Fitting a nanobody to a helical bacterial protein

The target is a DUF2564 family protein from Bacillaceae, and the sequence used here may be only one domain of it.

Target sequence: MDKFSNEEVTTGYNDLKQVEVSIQSAQKMIGTATMSMSPQQLEEATNALNDAKAQLQSAKAHGTGVDEQFLQQCMQSIQTCEQQLTEAKR

The binder is a nanobody, a single antibody domain that usually grips its target through three loops, CDR1 to CDR3, carried on a framework. Residues are numbered straight along each chain, not by an antibody scheme.

Starting nanobody: QVQLQESGGGLVQAGGSLRLSCVASGRTLSDLNNVWFRQAPGKERKFVAAILGERPVYAESVKGRFTISRDNAKNTVHLQMNSLKPEDTAVYYCHSDTDDGEEKYWGKGTQVTVSS

In silico complex, binder last:
């Protein structure tokens, strides 16, 4: 595996990285959307949040052997993002 | 010419402690994800701990025993390993990468041997 794929180390680590990246992307887009209140940017932020949720579900399904505290922190970040986005859409 | 250099490995009795260090040159570690992997003989390389952004993440098997940290002034990542067990015996590798995977750097590894 390492001889053929020098770009990725293990599926478990890659899953965790994607969760973190997706959450950071959603947070950025929500921040932008709440400052502009643009319907288009709110839709883009909603899509980014849904992607972060899917990435977290995928990581949990793969059974990464990762400390549950990290996954719980990711879930809390997503919940905060949901609250912010719901308030911006009112 | 980015280089990652591990140090701090060795032979220790079960229950003991070791502190691994990884010094980087040619690239600033705070701009990268910083990761420790380990590989036992005949086994796949396995994730041990990482700093993703500013969030530490641990494999379940080491949580509570190992602590990852970064000293930005020295451009160094550490792995404090306490309560070591024979199953922690492995070559430990320092790894750093970017979120998009376009940059990936590996150290040469440092051997950790835990005797019972």

The structures and the binding outcomes described here are all calculated, and nothing has been measured in a laboratory. The site lies mostly on two stretches of target helix. One carries Y13, L16, K17, E20, V21 and Q24, and the other carries F70, Q73, C74 and S77. Nearby loop residues, including V9, G65, V66 and D67, form an edge. The surface therefore mixes greasy patches with charges of both signs. In the starting model, binder R55 pairs with target E20, binder D97 with K17, and binder K63 with D67, while binder V35, F37, F47 and L52 rest against Y13. Each design below is compared with the parent sequence, meaning the best one so far.

The first design combines R55N and Y58D, both in CDR2. In the parent sequence, R55 forms a salt bridge with target E20 and lies against F70, while the backbone of Y58 hydrogen-bonds to the backbone of D67. The double mutant is a poorer predicted binder, so the parent sequence stays. N55 keeps a hydrogen bond to E20, and D58 keeps the backbone bond. Asparagine has no charge to offer E20, which may be part of the loss, though the two mutations cannot be separated.

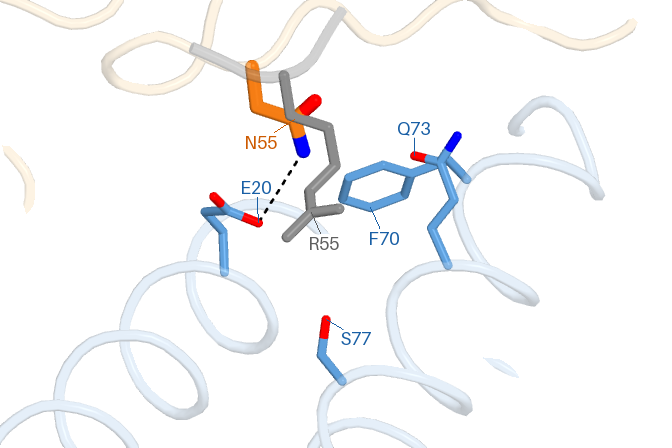
R55N in close-up, with the old side chain in gray, the new one in orange and target residues E20, F70, Q73 and S77 in blue. Dashes in these pictures mark polar contacts in a single prediction; some don't hold up in repeat predictions, and the text doesn't count them.

Next comes P56L alone, also in CDR2. P56 does no more than graze target F70. The leucine design is a better predicted binder and becomes the parent sequence. L56 itself has no lasting contact with the target. Instead, small contacts appear elsewhere: F37 reaches T10, R45 reaches V9 and F47 reaches V66. Replacing proline may let the loop settle differently, but the contacts do not prove it.

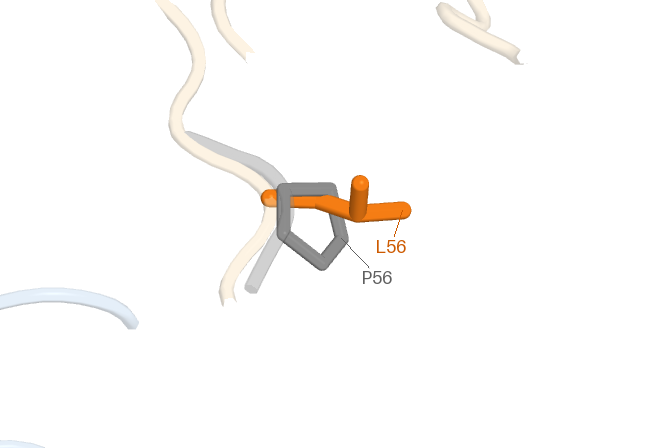
P56L in close-up, where no target residue lies close enough to be drawn.

The following design pairs V57G in CDR2 with D99N in CDR3. V57 rests on target F70, and D99 lies against V21. Together they make a better predicted binder, and this pair is carried forward. G57 only brushes F70, while N99 stays beside V21 and adds a hydrogen bond to Q24. L52 also gains contact with K17 and F70, and A50 with Y13. An uncharged amide is a natural partner for glutamine, which may favor N99, but the share owed to each mutation is unknown.

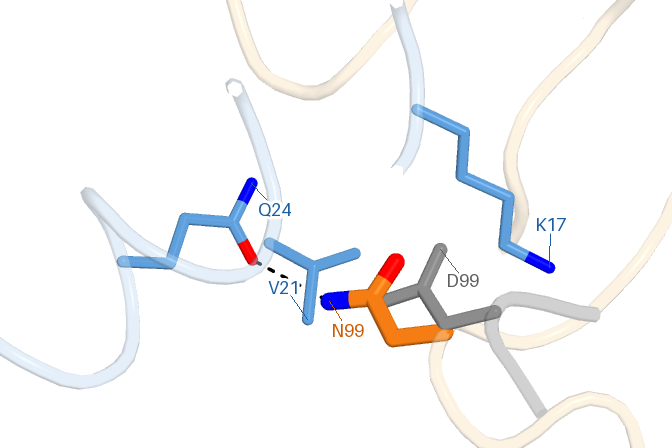
D99N in close-up, beside target K17, V21 and Q24.

L52M/R55F changes two CDR2 residues at the center of the contact. L52 touches target Y13, L16, K17, E20 and F70. R55 now does more than before: besides its salt bridge with E20, it lies along F70, Q73 and C74 and hydrogen-bonds to S77 and to the backbone of Q73. This design is a much poorer predicted binder, and the parent sequence is kept. M52 touches the same five residues, and F55 still covers the greasy ones. What disappears is the arginine's charge and hydrogen bonding, a plausible cause, although M52 may contribute.

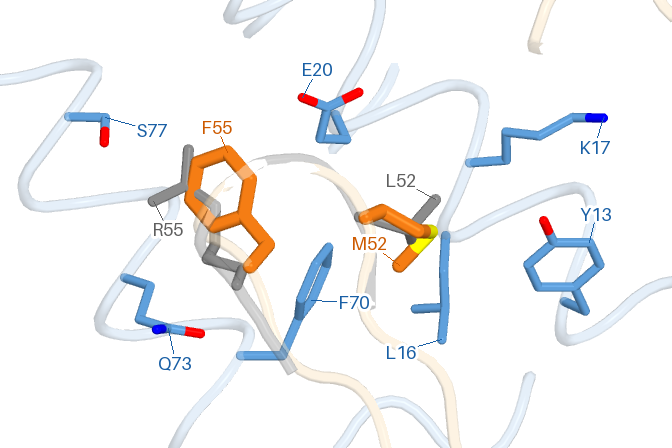
L52M and R55F in close-up, with target Y13, L16, K17, E20, F70, Q73 and S77.

R55G/Y58Q tests the arginine again, this time with the neighboring tyrosine, whose backbone bonds to that of target D67. Again the result is a much poorer predicted binder, and the parent sequence does not change. G55 has no side chain and just skims Q73. Q58 keeps the backbone bond and adds side-chain contact with D67, yet L52 loses K17 and E20, and K63 loses some of its contact with D67. The gains at D67 evidently do not repay the overall cost, and an empty position 55 is the likeliest reason.

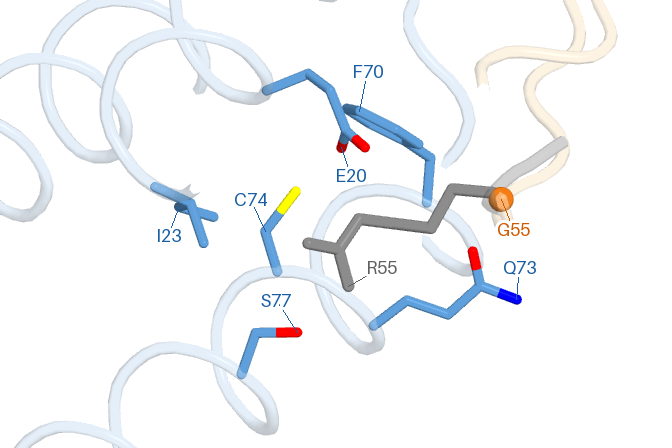
R55G in close-up, with target E20, I23, F70, Q73, C74 and S77.

V35I/T98M moves to CDR1 and CDR3. V35 sits against target Y13, and T98 uses its backbone to hydrogen-bond to K17. The outcome is a poorer predicted binder, so neither mutation is kept. Both residues retain their listed contacts, while A50 loses Y13 and L52 loses K17. The added bulk may disturb these neighbors, but the model does not say which mutation is responsible.

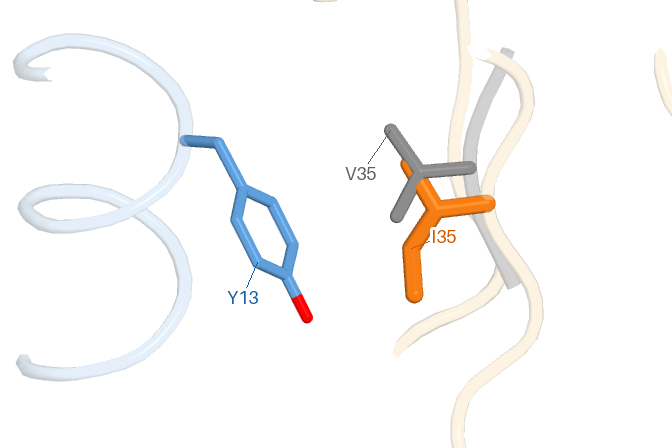
V35I in close-up, facing target Y13.

In L52V/R55L, both central CDR2 residues become greasy side chains without charge. The parent L52 spans Y13, L16, K17, E20 and F70, and R55 holds E20 while bonding to Q73 and S77. The pair is a much poorer predicted binder, and the parent sequence stands. V52 no longer reaches F70. L55 rests on V19, E20, F70 and C74 but cannot form a salt bridge. Losing the positive charge opposite E20 is again a reasonable explanation, with the shorter V52 as a possible second cost.

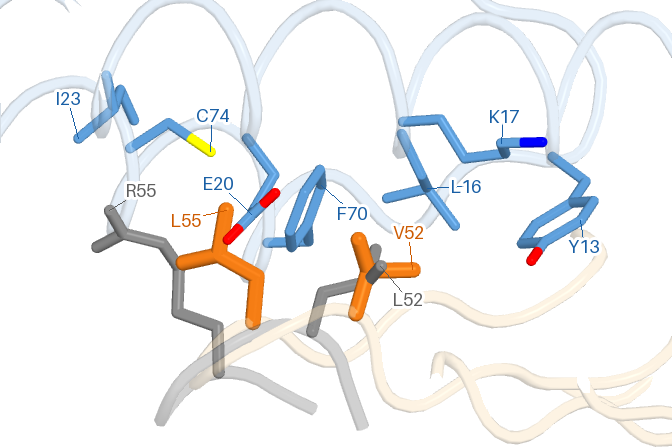
L52V and R55L in close-up, with target Y13, L16, K17, E20, I23, F70 and C74.

L56N/A59N puts two polar residues at the edge of CDR2. L56 grazes target F70, and A59 lightly touches G65 and V66. This design is a better predicted binder and becomes the new parent sequence. The contacts do not explain why. N56 and N59 still make only glancing contact, R55 gives up its bond to the backbone of Q73, and E60 now lies near the like-charged D67. Polar side chains may simply suit a partly water-exposed edge better than greasy ones.

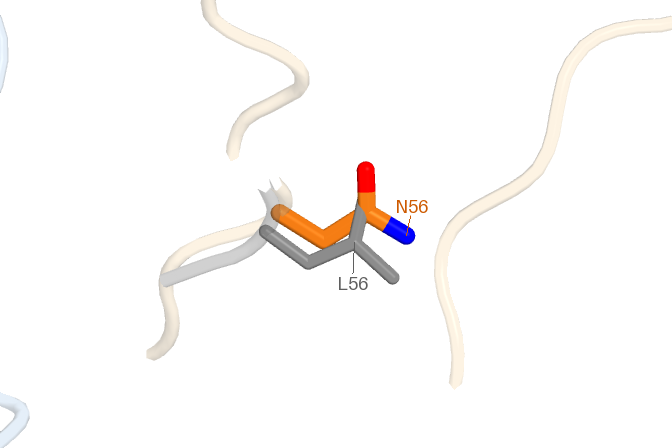
L56N in close-up, where no target residue lies close enough to be drawn.

G53D/D97E adds an acid in CDR2 and lengthens one in CDR3. G53 lightly touches target E20 and Q24, while D97 forms a salt bridge with K17 and a hydrogen bond to Y13. The combination is a much poorer predicted binder, so the parent sequence remains. E97 keeps every listed contact of D97. D53 bonds to Q24 but brings a negative charge close to E20, which is also negative, and L52 loses Y13 and K17. Repulsion at E20 is a likely cost, though the longer E97 cannot be cleared.

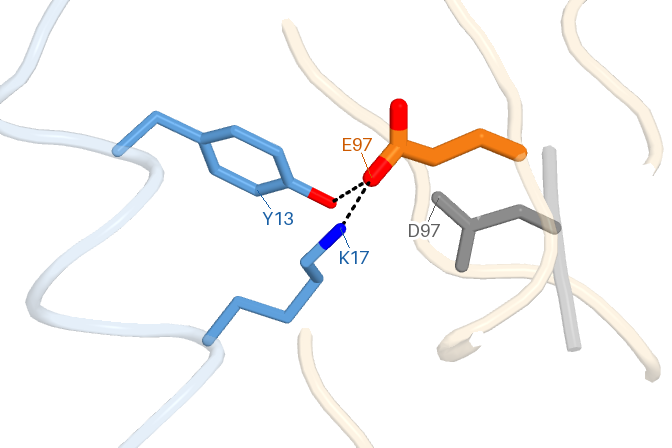
D97E in close-up, with target Y13 and K17.

V35L/L52I reshapes two greasy residues. V35 lies against target Y13, and L52 covers Y13, L16, K17, E20 and F70. It is a much poorer predicted binder and is set aside. L35 still meets Y13, but I52 drops L16 and K17, and F47 loses G12, Y13 and L16. Isoleucine is as greasy as leucine, so shape, not polarity, is the probable issue.

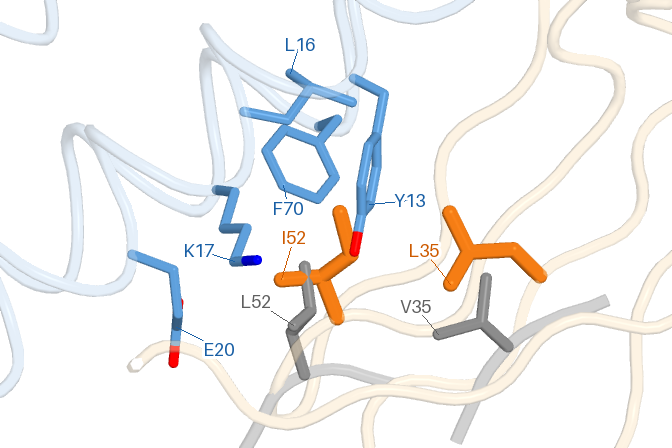
V35L and L52I in close-up, with target Y13, L16, K17, E20 and F70.

N33Y/Y58K joins a CDR1 mutation to one in CDR2. N33 just grazes target Y13 and K17, while Y58 hydrogen-bonds to D67 through its backbone. The double mutant is a much poorer predicted binder, and the parent sequence is retained. Y33 gains contact with K17 and V21 and a bond to Q24. K58 loses the backbone bond, however, and K63 loses its salt bridge with D67. A second lysine beside K63 may disturb that pairing, but this design alone cannot divide the blame.

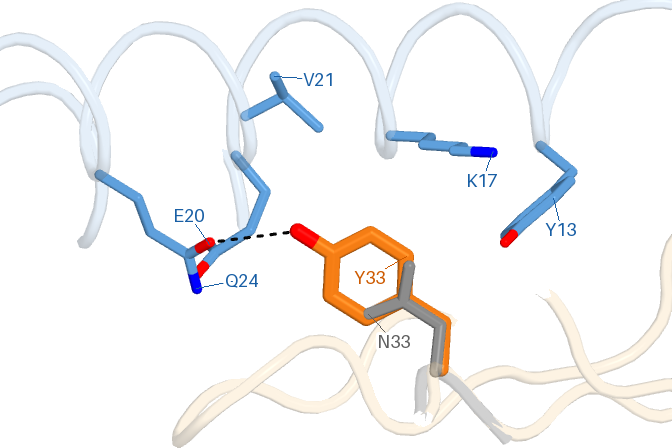
N33Y in close-up, with target Y13, K17, E20, V21 and Q24.

L52F is tested alone, so its effect can be read directly. L52 touches target Y13, L16, K17, E20 and F70. The phenylalanine design is a poorer predicted binder, and leucine stays. F52 touches all five of the same residues, while F47 loses G12. The larger, rigid ring probably fits this spot less well.

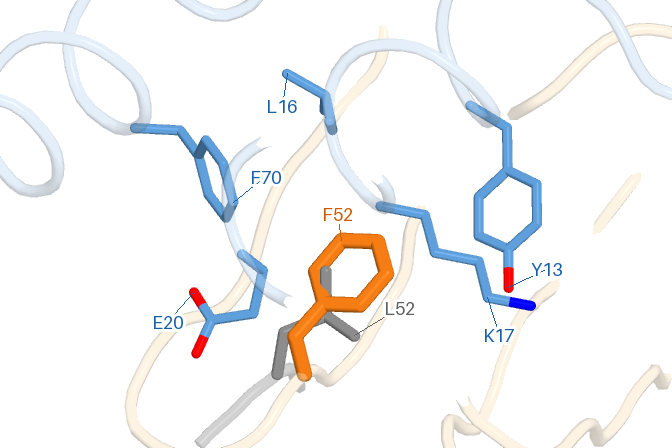
L52F in close-up, with target Y13, L16, K17, E20 and F70.

G57L/N99Y adds bulk in CDR2 and CDR3. G57 brushes target L16, D67 and F70, and N99 lies against V21 while bonding to Q24. Here the prediction is a much poorer binder, and the parent sequence is unchanged. L57 fills in against L16, V66 and F70, and Y99 spreads over K17, E20, V21 and Q24. Meanwhile, F47 loses G12 and L16, and A50 loses Y13. More contact is not the same as better fit, and the new bulk may push the neighbors out of place.

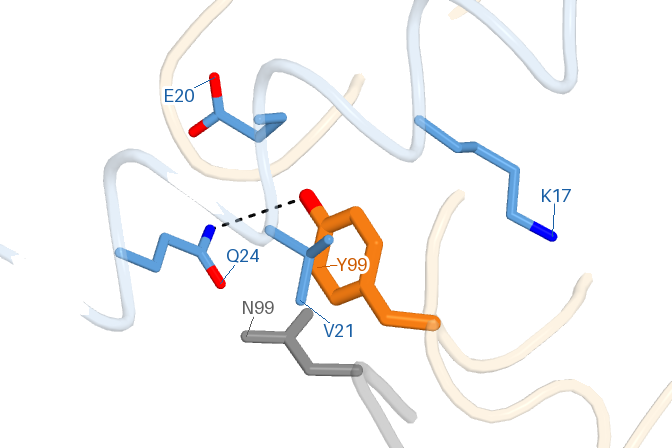
N99Y in close-up, with target K17, E20, V21 and Q24.

A50W/R55Y places two large aromatic residues in CDR2. A50 sits against target Y13, and R55 pairs with E20, lies along F70, Q73 and C74, and bonds to S77. This too is a much poorer predicted binder, and it is not kept. The model cannot place the complex reliably, so its new contacts are not worth interpreting. Tryptophan is far larger than alanine and tyrosine lacks arginine's charge, and either change could matter.

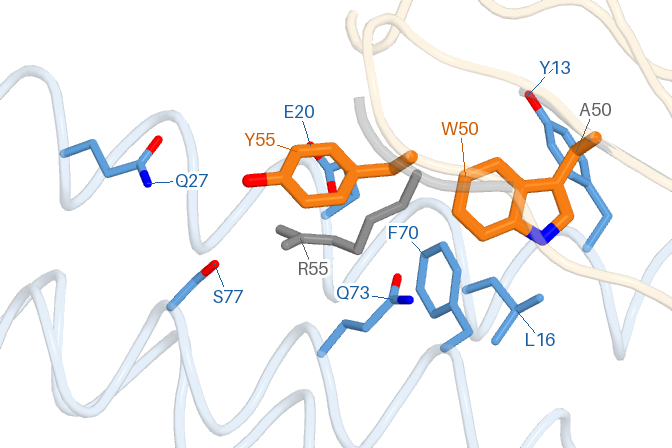
A50W and R55Y laid onto the earlier design's pose, with target Y13, L16, E20, Q27, F70, Q73 and S77.

N33Y now returns without a partner. The asparagine it replaces only grazes target Y13 and K17. The single mutant is a poorer predicted binder, so N33 stays. Y33 again touches K17 and V21 and bonds to Q24, but N99 loses its own bond to Q24, so one contact may merely displace another. Because the drop is smaller than with Y58K added, K58 appears to do harm of its own.

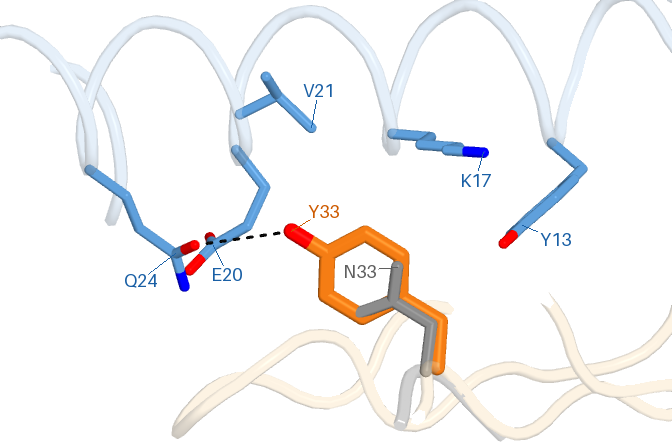
N33Y on its own in close-up, with target Y13, K17, E20, V21 and Q24.

N33E/D97I shifts the negative charge from CDR3 to CDR1. N33 makes only light contact, while D97 forms a salt bridge with target K17 and bonds to Y13. The swap is a much poorer predicted binder, and the parent sequence holds. E33 does pick up a salt bridge with K17 and a bond to Y13, but I97 keeps only its contact with Y13, and L52 loses both Y13 and K17. A charge supplied from position 33 apparently does not make up for the one lost at 97.

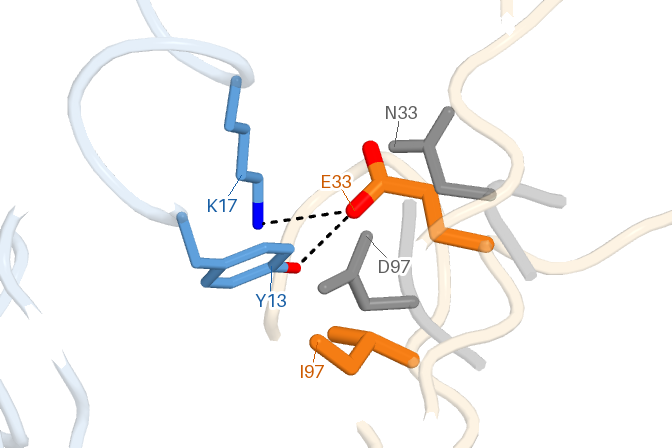
N33E and D97I in close-up, with target Y13 and K17.

G53T/Y58H alters two more CDR2 positions. G53 brushes target E20 and Q24, and the backbone of Y58 bonds to D67. The design is a much poorer predicted binder, and neither mutation is adopted. T53 gains a backbone bond to E20 and contact with Q24, and H58 keeps its backbone bonding to D67. L52, though, loses Y13, as it does with G53D. A side chain where glycine has none may crowd this area, but H58 could also contribute.

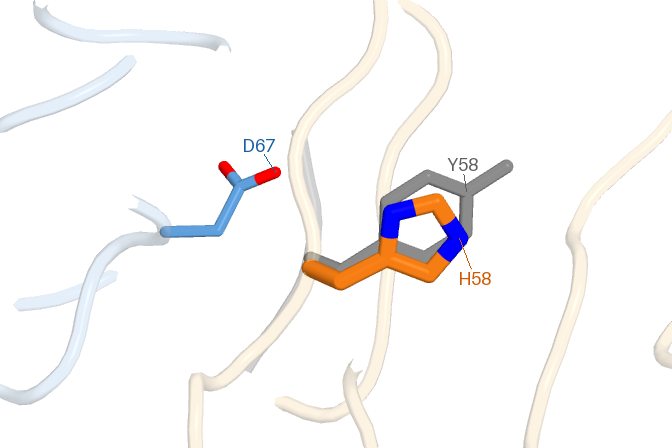
Y58H in close-up, beside target D67.

G57K/Y58L changes adjacent CDR2 residues. G57 lightly touches target L16, D67 and F70, and Y58 bonds to D67 through its backbone. It is a much poorer predicted binder, leaving the parent sequence in place. The complex cannot be modelled with confidence, so the contacts offer no explanation. A long charged chain replacing glycine near greasy L16 and F70 is one possible problem.

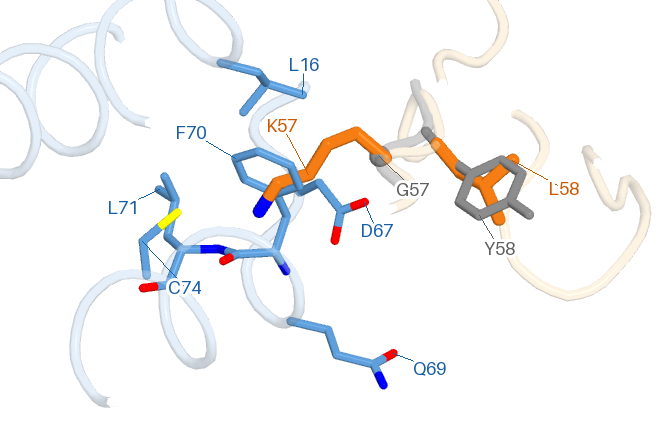
G57K and Y58L laid onto the earlier design's pose, with target L16, D67, Q69, F70, L71 and C74.

The best design overall is the one that entered with L56N/A59N. It differs from the starting nanobody by P56N, V57G, A59N and D99N, and it is a much better predicted binder than that start.

Final nanobody: QVQLQESGGGLVQAGGSLRLSCVASGRTLSDLNNVWFRQAPGKERKFVAAILGERNGYNESVKGRFTISRDNAKNTVHLQMNSLKPEDTAVYYCHSDTNDGEEKYWGKGTQVTVSS

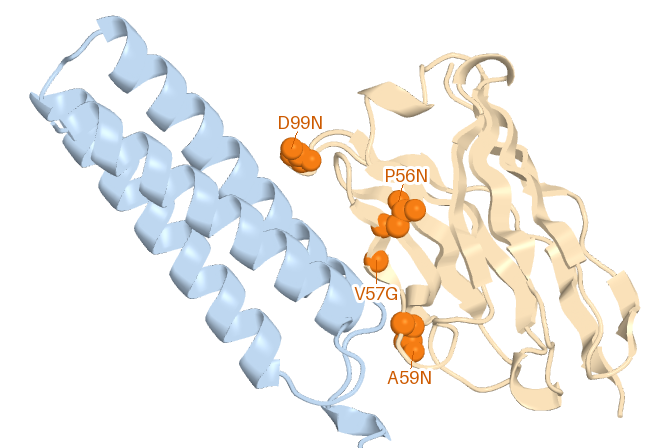
The whole final complex, with the target in pale blue, the binder in pale orange and the side chains that differ from the start as orange spheres.

What does this target want from a binder? The predictions favor a positively charged, hydrogen-bonding side chain at position 55, facing E20 and reaching along F70, Q73 and C74 to S77. Asparagine, phenylalanine, glycine, leucine and tyrosine all do worse there, though always alongside another mutation. At 52, they favor leucine against Y13, L16, K17, E20 and F70. Phenylalanine is worse on its own, and methionine, valine and isoleucine are worse in pairs. At 97, aspartate is favored opposite K17 and Y13, since designs with glutamate or isoleucine fall behind, again in pairs. Small V35 and A50 appear to suit the space beside Y13, and K63 complements D67.

Around this core, the predictions favor restraint. N33 is better left alone than turned into tyrosine, and no replacement for Y58 helps, with lysine the most clearly implicated. Glycine seems preferable at 53 and 57, asparagine at 99 beside V21 and Q24, and small polar residues at the edge positions 56 and 59, although most of these rest on paired mutations. The things to avoid are negative charge near E20, loss of positive charge at 55, and extra bulk that wins new contacts while disturbing L52, F47 or A50.